Design review of a minibinder against a Lactobacillales terminase

The target is a terminase from Lactobacillales, possibly just one domain of the protein.

Target sequence: MDRELNKQEQDFVAFLVAGDTQRQAYLKAFKQATRWKETTVDNRASKLFNSDEVQARYRDLLKQAKDAASNMAIWSREQAFSEYEWLKNQAKSDIEEQGVRQANSNAFLGAIEGMNNMAFRDIELADKKLKLEIEKLQAENQEDEMTITGFVFDRGAIDERT

The site is a largely helical surface, with a run of nonpolar side chains bordered by polar and charged ones. The design facing it is a 66-residue minibinder.

Starting sequence: MSEEEMFEEYKKFIIKLIKRFLGTDLSDEELDEKITSFIEEGKIPLQIKTPSDIFIILVFLLQIVN

Co-folded model of the target and the binder:
Amino acid sequence: MDRELNKQEQDFVAFLVAGDTQRQAYLKAFKQATRWKETTVDNRASKLFNSDEVQARYRDLLKQAKDAASNMAIWSREQAFSEYEWLKNQAKSDIEEQGVRQANSNAFLGAIEGMNNMAFRDIELADKKLKLEIEKLQAENQEDEMTITGFVFDRGAIDERT
Amino acid sequence: MSEEEMFEEYKKFIIKLIKRFLGTDLSDEELDEKITSFIEEGKIPLQIKTPSDIFIILVFLLQIVN
């Protein structure tokens, strides 16, 4: 049974996971510290960060955030692929009924290109991941965050909006 | 769309993120209150400019849903 972190300590950990430095996270979580000397803030932040309960919460929260971000990125890519596939199917159906026309062939080829771009991005991501794994084996380098683009946000990646 | 309407749509989007990816027992009204509070506290950004903003949002949404 770990001791419970108070609200300020929980906020400190959340700001750290979100990407703030120890100093920044401490100043945001413990607002009275803004009046203290920088060295005092740094010492307090380091001591708190290295405590057992903060370390445990930090690792747990970081893992949960990474898992959520990964699931969101996979889902948004699947959503984009699904929309292209829908367009491909509609254009194909129109070609079957009316023959090849400029509009339906353009839509069909555009949808195929979109689907292919999703596959190309998967290859790019896999290559980057491999390079980072090689660096990790040589120099203890880590990739701590997953990038989620604002493009996904604007495209309504969350079906529940409608 | 007014600034107030945009803010409400932004919060609705965040609520959908919670329900879709994190799950919650909280009502929409409870979520709206907590999200508004976190925005006022500077924990959740008012807009998404970069992919890092989305990650920041997820971190604090996890604080909301426990």
């Amino acid at each position: 049974m770990d001791r419970e972190l108070n609200k300020q300590e929980q906020d400190f950990v959340a700001f750290l996971v979100a990407g703030d430095t120890q100093r920044q996270a401490y100043l945001k979580a413990f607002k009275q510290a803004t009046r203290w000397k920088e060295t005092t803030v740094d010492n307090r932040a380091s001591k708190l960060f290295n405590s057992d309960e903060v370390q445990a919460r930090y690792r747990d929260l970081l893992k949960q955030a990474k898992d959520a971000a990964s699931n969101m990125a996979i889902w948004s890519r699947e959503q984009a692929f699904s929309e292209y596939e829908w367009l491909k199917n509609q254009a194909k159906s129109d070609i079957e009924e009316q023959g090849v026309r400029q509009a339906n062939s353009n839509a069909f080829l555009g949808a195929i290109e979109g689907m292919n771009n999703m596959a190309f991005r998967d290859i790019e991501l896999a290559d980057k991941k491999l390079k980072l794994e090689i660096e990790k084996l040589q120099a203890e380098n880590q990739e701590d965050e997953m990038t989620i683009t604002g493009f996904v946000f604007d495209r309504g990646a969350i079906d529940e909006r409608t | 769309m007014s600034e107030e309407e945009m803010f409400e749509e932004y919060k609705k989007f965040i609520i959908k993120l919670i329900k879709r990816f994190l799950g919650t027992d909280l009502s929409d009204e409870e979520l709206d209150e907590k999200i508004t509070s976190f925005i006022e506290e500077g924990k959740i950004p008012l807009q998404i400019k970069t992919p890092s903003d989305i990650f920041i949002i997820l971190v604090f949404l996890l604080q909301i849903v426990n």

Binder helix 3 makes most of the starting contacts. Its I56, V59 and F60 cover target A14, F15, V17 and A18, while its I54, F55, L58 and L62 lie along the target stretch from L61 to M72, and its Q63 hydrogen-bonds to target R57. From helix 1, binder L17, R20 and F21 meet the area around target M72 and W75. Binder E41 and K43 form salt bridges with target K7 and D11, respectively.

Each round applies substitutions to the working design, the best one so far. All structures, and all gains, losses and ties, are computed estimates rather than measurements.

Round 1. Y10M, F60L and Q63G together are expected to reduce affinity greatly. The variant cannot be placed reliably on the target. Previously, binder F60 rested on target A14 and F15, binder Q63 met target A14 and R57, and binder Y10 had no stable contact. Losing the aromatic ring at 60 or putting a flexible glycine in helix 3 could each be costly, but the effects cannot be separated.

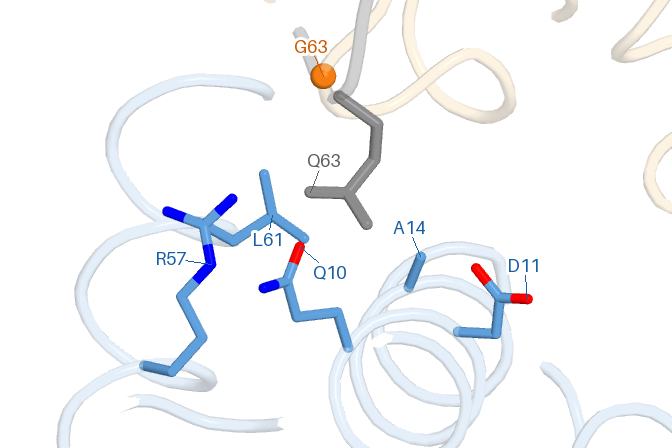
Q63G overlaid on the earlier pose near target A14 and R57, with the old side chain gray, the new residue orange and target residues blue. Dashes in these pictures mark polar contacts in a single prediction; the text goes by what most predictions agree on, which may be fewer bonds.

Round 2. With K19R and F55H, the variant scores below the starting design. Binder F55 spanned target V17, A65 and K66. In a shifted pose, histidine hydrogen-bonds to the backbone of target V17 and touches A18, which seems a poor exchange for broad nonpolar packing. Binder position 19 makes no lasting contact either way.

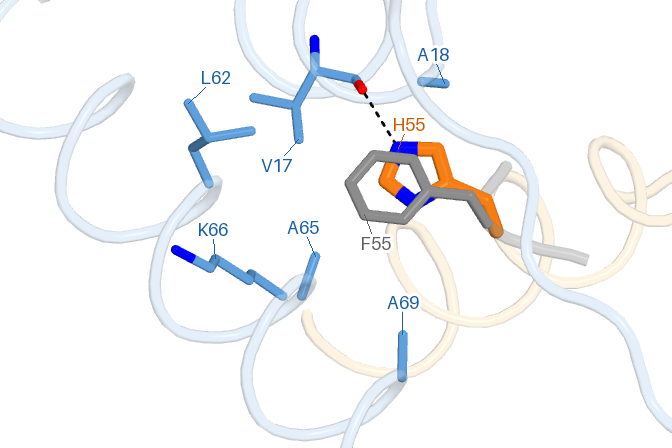
F55H among target V17, A18, A65 and K66.

Round 3. I14L and N66Q are expected to enhance affinity, and both enter the working design. Binder N66 had no regular partner, whereas glutamine, one methylene longer, hydrogen-bonds to target R57 and Q64. The pose shifts, binder I54 gains target F151, and binder E41 loses its salt bridge to target K7. The added reach is a plausible cause, though I14L could contribute from outside the interface.

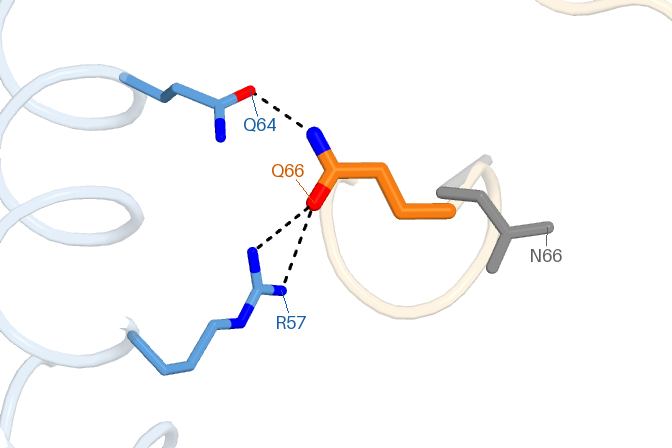
N66Q beside target R57 and Q64.

Round 4. I56R and Q63M improve predicted binding, and both are carried forward. Arginine keeps isoleucine's contact with target A18 and adds a salt bridge to target D20, despite the nearby positive charge of target K28. Methionine trades the glutamine's hydrogen bond, by now to target D11, for packing against target Q10 and A14. Binder F55 also gains target A69 and binder V59 gains target A18, while binder I54 leaves target F151. Either substitution may supply the benefit.

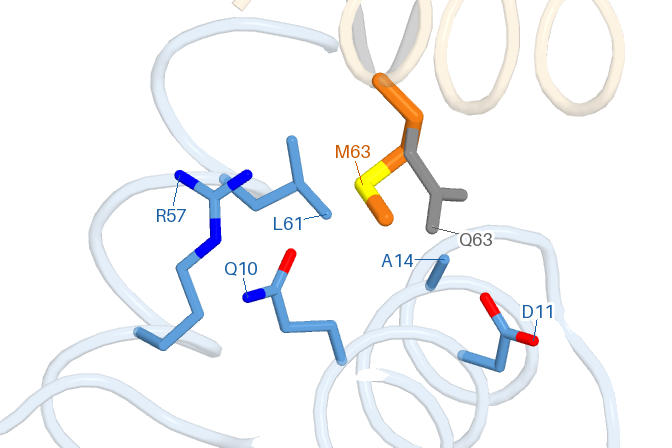
Q63M near target Q10, D11 and A14.

Round 5. The L58Y and F60Y variant is far inferior by the score, and no dependable binding pose emerges. Binder L58 sat against target A68 and A69, and binder F60 against target A14 and F15. Alanines let helices approach closely, so there may be no room for a ring at 58, or no partner for a buried hydroxyl at 60.

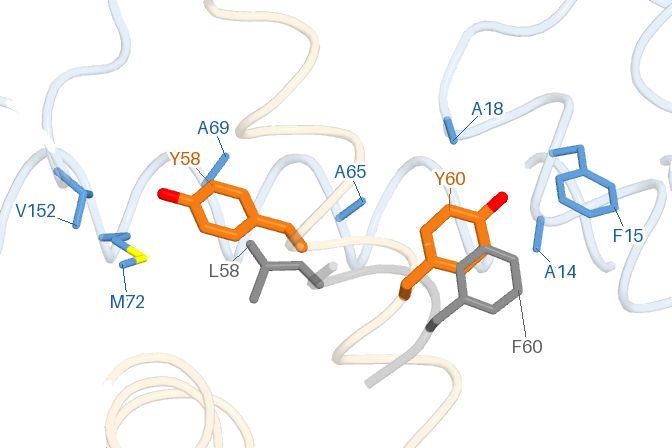
L58Y and F60Y with target A14, F15, A69 and M72.

Round 6. P51K with M63K reduces predicted binding. Lysine at 63 still touches target A14, but hydrogen-bonds to target Q10 where methionine packed against it. That bond may not repay the cost of partly burying a charge. Binder position 51 stays off the interface, although replacing its proline could affect helix 3.

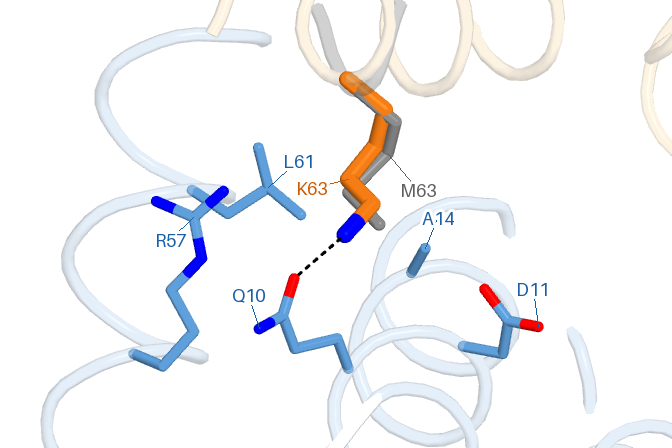
M63K next to target Q10 and A14.

Round 7. R20K, K49E and I54L leave predicted binding about unchanged and are not adopted. Lysine lies against target W75 as arginine did, and binder position 49 has no steady partner with either charge. Leucine at 54 keeps target M72 and adds F151, without a net benefit for the set.

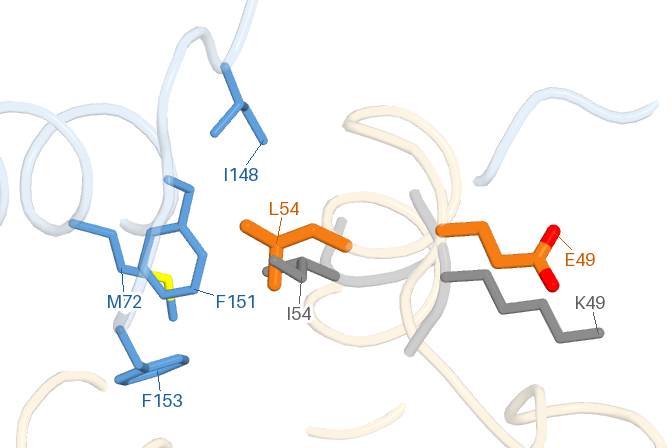
I54L and K49E, shown with target M72, F151 and F153.

Round 8. Y10L plus F55A scores far below the working design. Binder F55 reached target V17, A65, K66 and A69, and alanine holds none of them. Since binder position 10 lacks stable target contacts before and after, the missing ring is the likelier cause, though Y10L might disturb the binder's own fold.

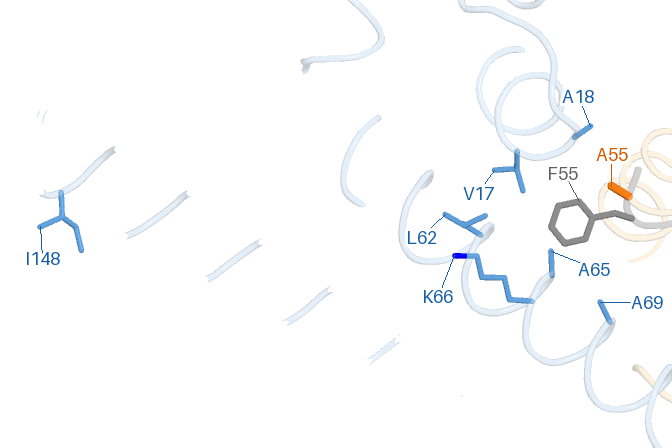
F55A facing target V17, A65, K66 and A69.

Round 9. E41D and F60V are expected to reduce affinity sharply. Valine loses the phenylalanine's packing against target A14 and F15, while binder E41 had only grazed target K7. The binder repositions, its M63 moving from target Q10 to D11. A short, branched side chain at 60 probably cannot reach the surface that the ring covered.

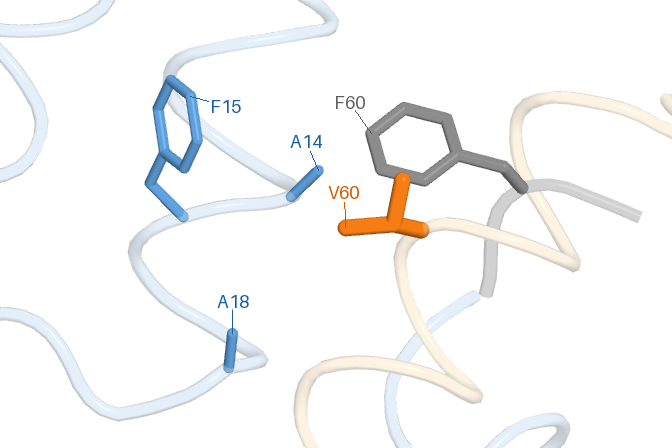
F60V opposite target A14, F15 and A18.

Round 10. The combination of I57A, L61G and L62I is superior by the score and becomes the working design. Binder I62 meets target L61, Q64 and A65, just as leucine did, and binder positions 57 and 61 have no persistent target contact in either form. These contacts do not explain the gain.

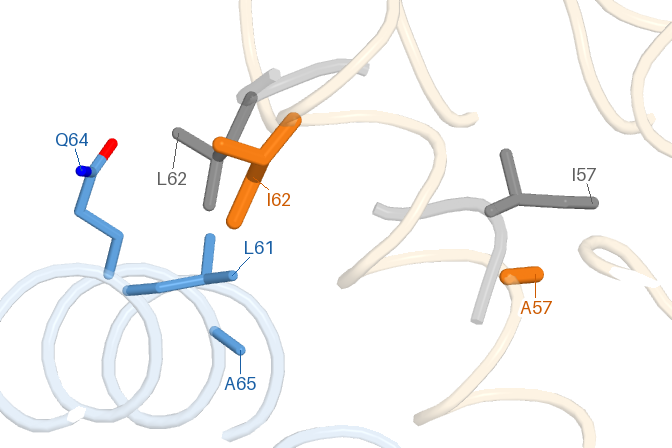
Binder L62I and I57A with target L61, Q64 and A65.

Round 11. M6E, Q47K and I54V score about level with the working design, which is retained. Binder I54 now touches target M72, F151 and F153, while the shorter valine keeps only M72. Binder positions 6 and 47 remain outside the interface. The contacts from 54 to the two target rings therefore seem dispensable.

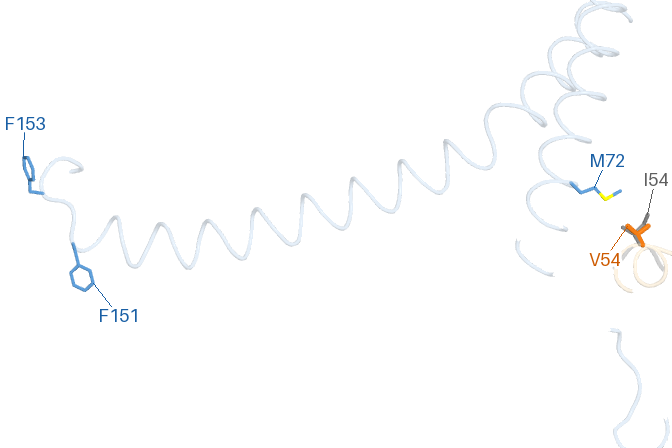
I54V near target M72, F151 and F153.

Round 12. With F13Q, F21I and R56L, predicted binding is greatly reduced, and the pose becomes uncertain. Binder F13 had covered target F153 and I158, binder F21 target N71, M72 and W75, and binder R56 had paired with target D20. Two rings and a salt-bridging charge disappear at once, so no single substitution can be blamed.

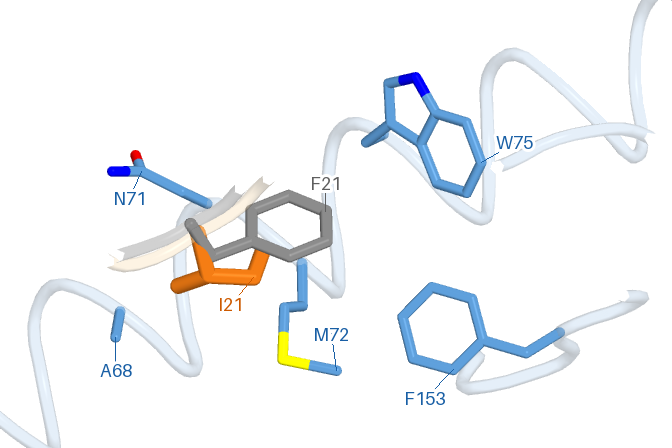
F21I overlaid on the earlier pose beside target N71, M72 and W75.

Round 13. I54L and M63P score far below the working design and yield no trustworthy pose. Binder I54 lay on target M72, F151 and F153, and binder M63 on target Q10 and A14. Because I54L was part of a neutral set in round 7, suspicion falls on proline, which lacks the backbone NH needed for helical hydrogen bonding and may distort helix 3.

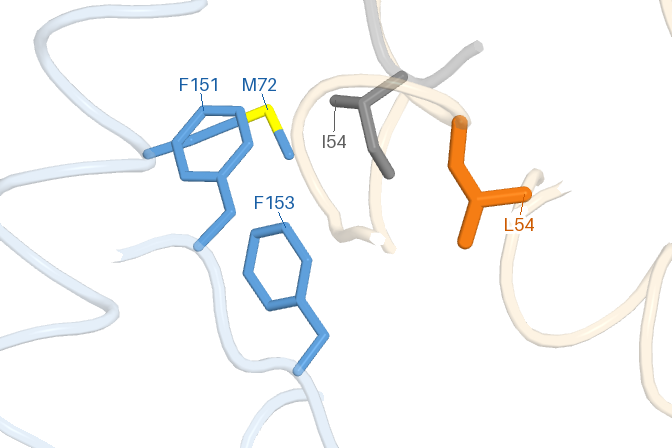
I54L overlaid on the earlier pose with target M72, F151 and F153.

Round 14. F21I paired with I62F is inferior by the score. Isoleucine at 21 keeps target M72 and W75 but exchanges N71 for A68. Phenylalanine at 62 retains target L61, Q64 and A65 and also reaches A68. Touching more residues need not mean a better fit: the flat ring may be missed at 21, or be too bulky at 62.

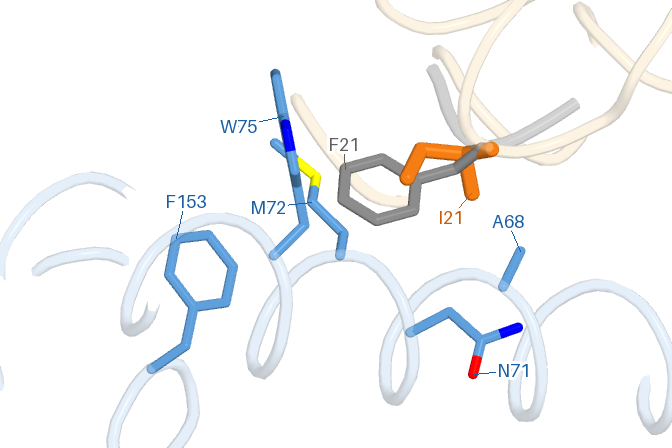
F21I among target A68, N71, M72 and W75.

Round 15. R56K and M63I are expected to reduce affinity. Although still positive, lysine loses the salt bridge to target D20 and only brushes A18. Isoleucine keeps target A14 but loses Q10. Both substitutions look conservative, yet the reach and shape of arginine and methionine may suit these positions better.

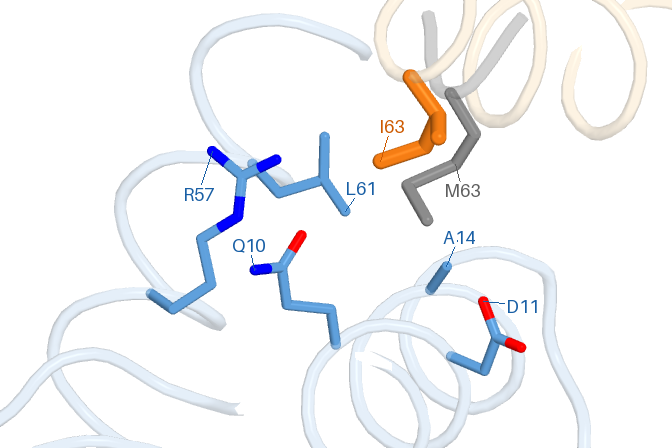
M63I beside target Q10 and A14.

Round 16. After F13Y and L17I, predicted binding is essentially unchanged, and neither is kept. Tyrosine holds target I158 but not F153, and isoleucine meets target M72 as leucine did. These helix 1 positions appear to accept close relatives.

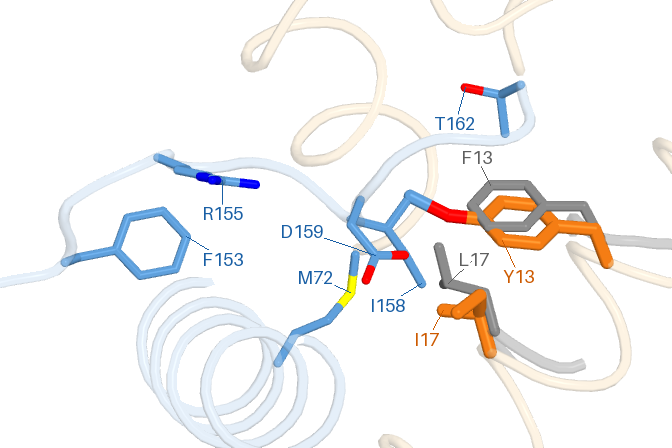
F13Y and L17I with target M72, F153 and I158.

Round 17. The R20E, F21Y and K43R variant scores below the working design. Glutamate gives up arginine's packing on target W75 and only skims Q79. Tyrosine preserves the contacts at 21, and binder R43 keeps target D11 and F15 but approaches the like-charged target K7. The pose moves, and binder F13 loses target I158. Removing a cation from beside tryptophan and adding repulsion are both possible causes.

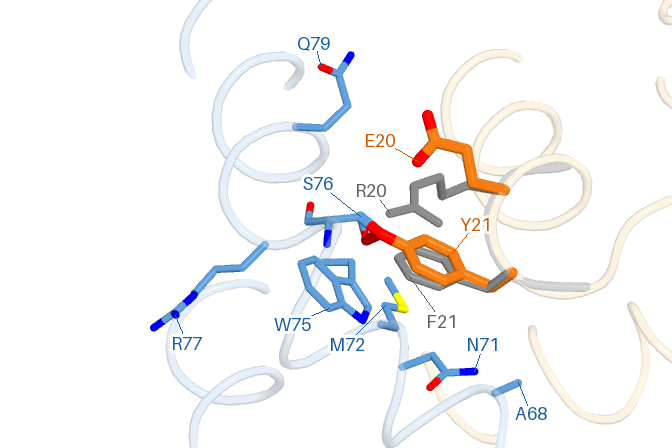
F21Y and R20E near target M72, W75 and Q79, with the old binder overlaid on the new pose.

Round 18. G42V and F60W strongly reduce predicted binding. Valine rests on target F15, which glycine scarcely reached, and tryptophan adds target A18 to A14 and F15. However, binder K43 loses both target D11 and F15, and binder F13 loses target I158. Binder E41 regains its salt bridge to target K7 but nears the negative target D11. The added bulk may displace the binder loop that carries K43.

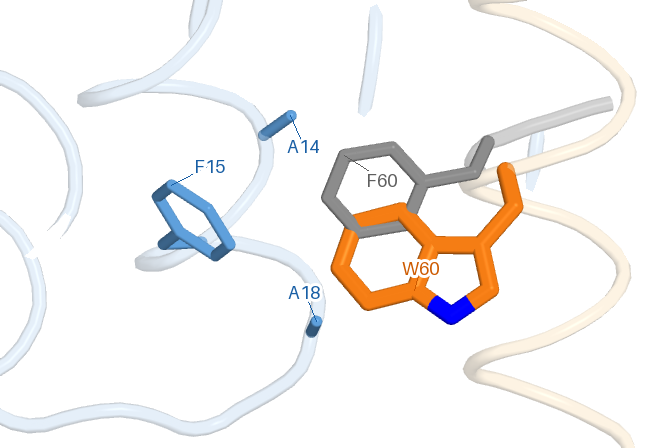
F60W against target A14, F15 and A18.

Round 19. F21L, R56M and Q66N together are inferior by the score. In an altered pose, leucine keeps target N71 and M72 but loses W75, and methionine keeps target A18 without the salt bridge to D20. Asparagine makes only glancing contact with target R57 and Q64, where glutamine formed hydrogen bonds. Any of these losses could contribute.

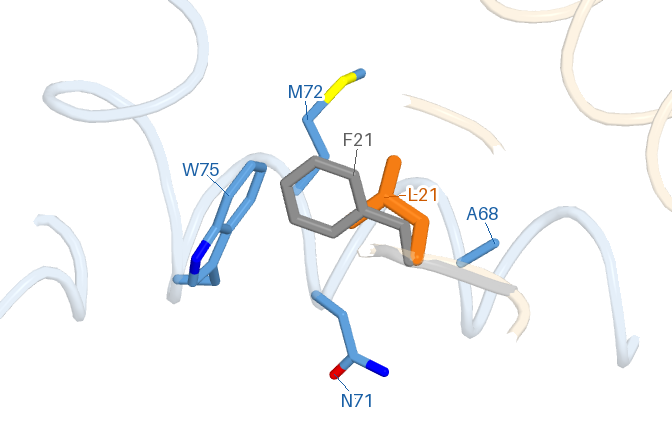
F21L near target N71, M72 and W75, with the old binder overlaid on the new pose.

The best design overall comes from round 10 and carries I14L, I56R, I57A, L61G, L62I, Q63M and N66Q. It scores far above the start, and its interface is predicted with confidence.

Final sequence: MSEEEMFEEYKKFLIKLIKRFLGTDLSDEELDEKITSFIEEGKIPLQIKTPSDIFRALVFGIMIVQ

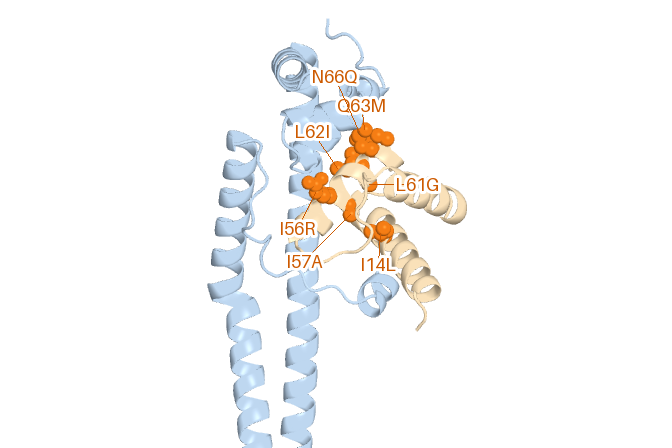
The final complex, with the target pale blue, the binder pale orange and side chains that differ from the start as orange spheres.

For this target, the predictions favor a closely fitting nonpolar face on binder helix 3. Binder F55 bridges target V17 and the A65 to A69 stretch, and binder F60 covers target A14 and F15. Every variant replacing either ring scores lower, although each also carries other substitutions. Binder L58, V59, I62 and the flexible M63 complete this face with nonaromatic side chains.

Around that face, the models favor long polar side chains: binder R56 for target D20, binder K43 for target D11 and F15, and binder Q66 for target R57 and Q64. The final model also pairs binder K16 with target D159. On helix 1, they prefer phenylalanine at 21 and arginine or lysine at 20, both against target W75. Binder positions 13, 17 and 54 appear to tolerate similar side chains.

The predictions argue against shrinking binder F55 or F60, adding bulk around binder positions 42, 58 and 60, placing proline, glycine or lysine at 63, and shortening the side chains at 56 and 66.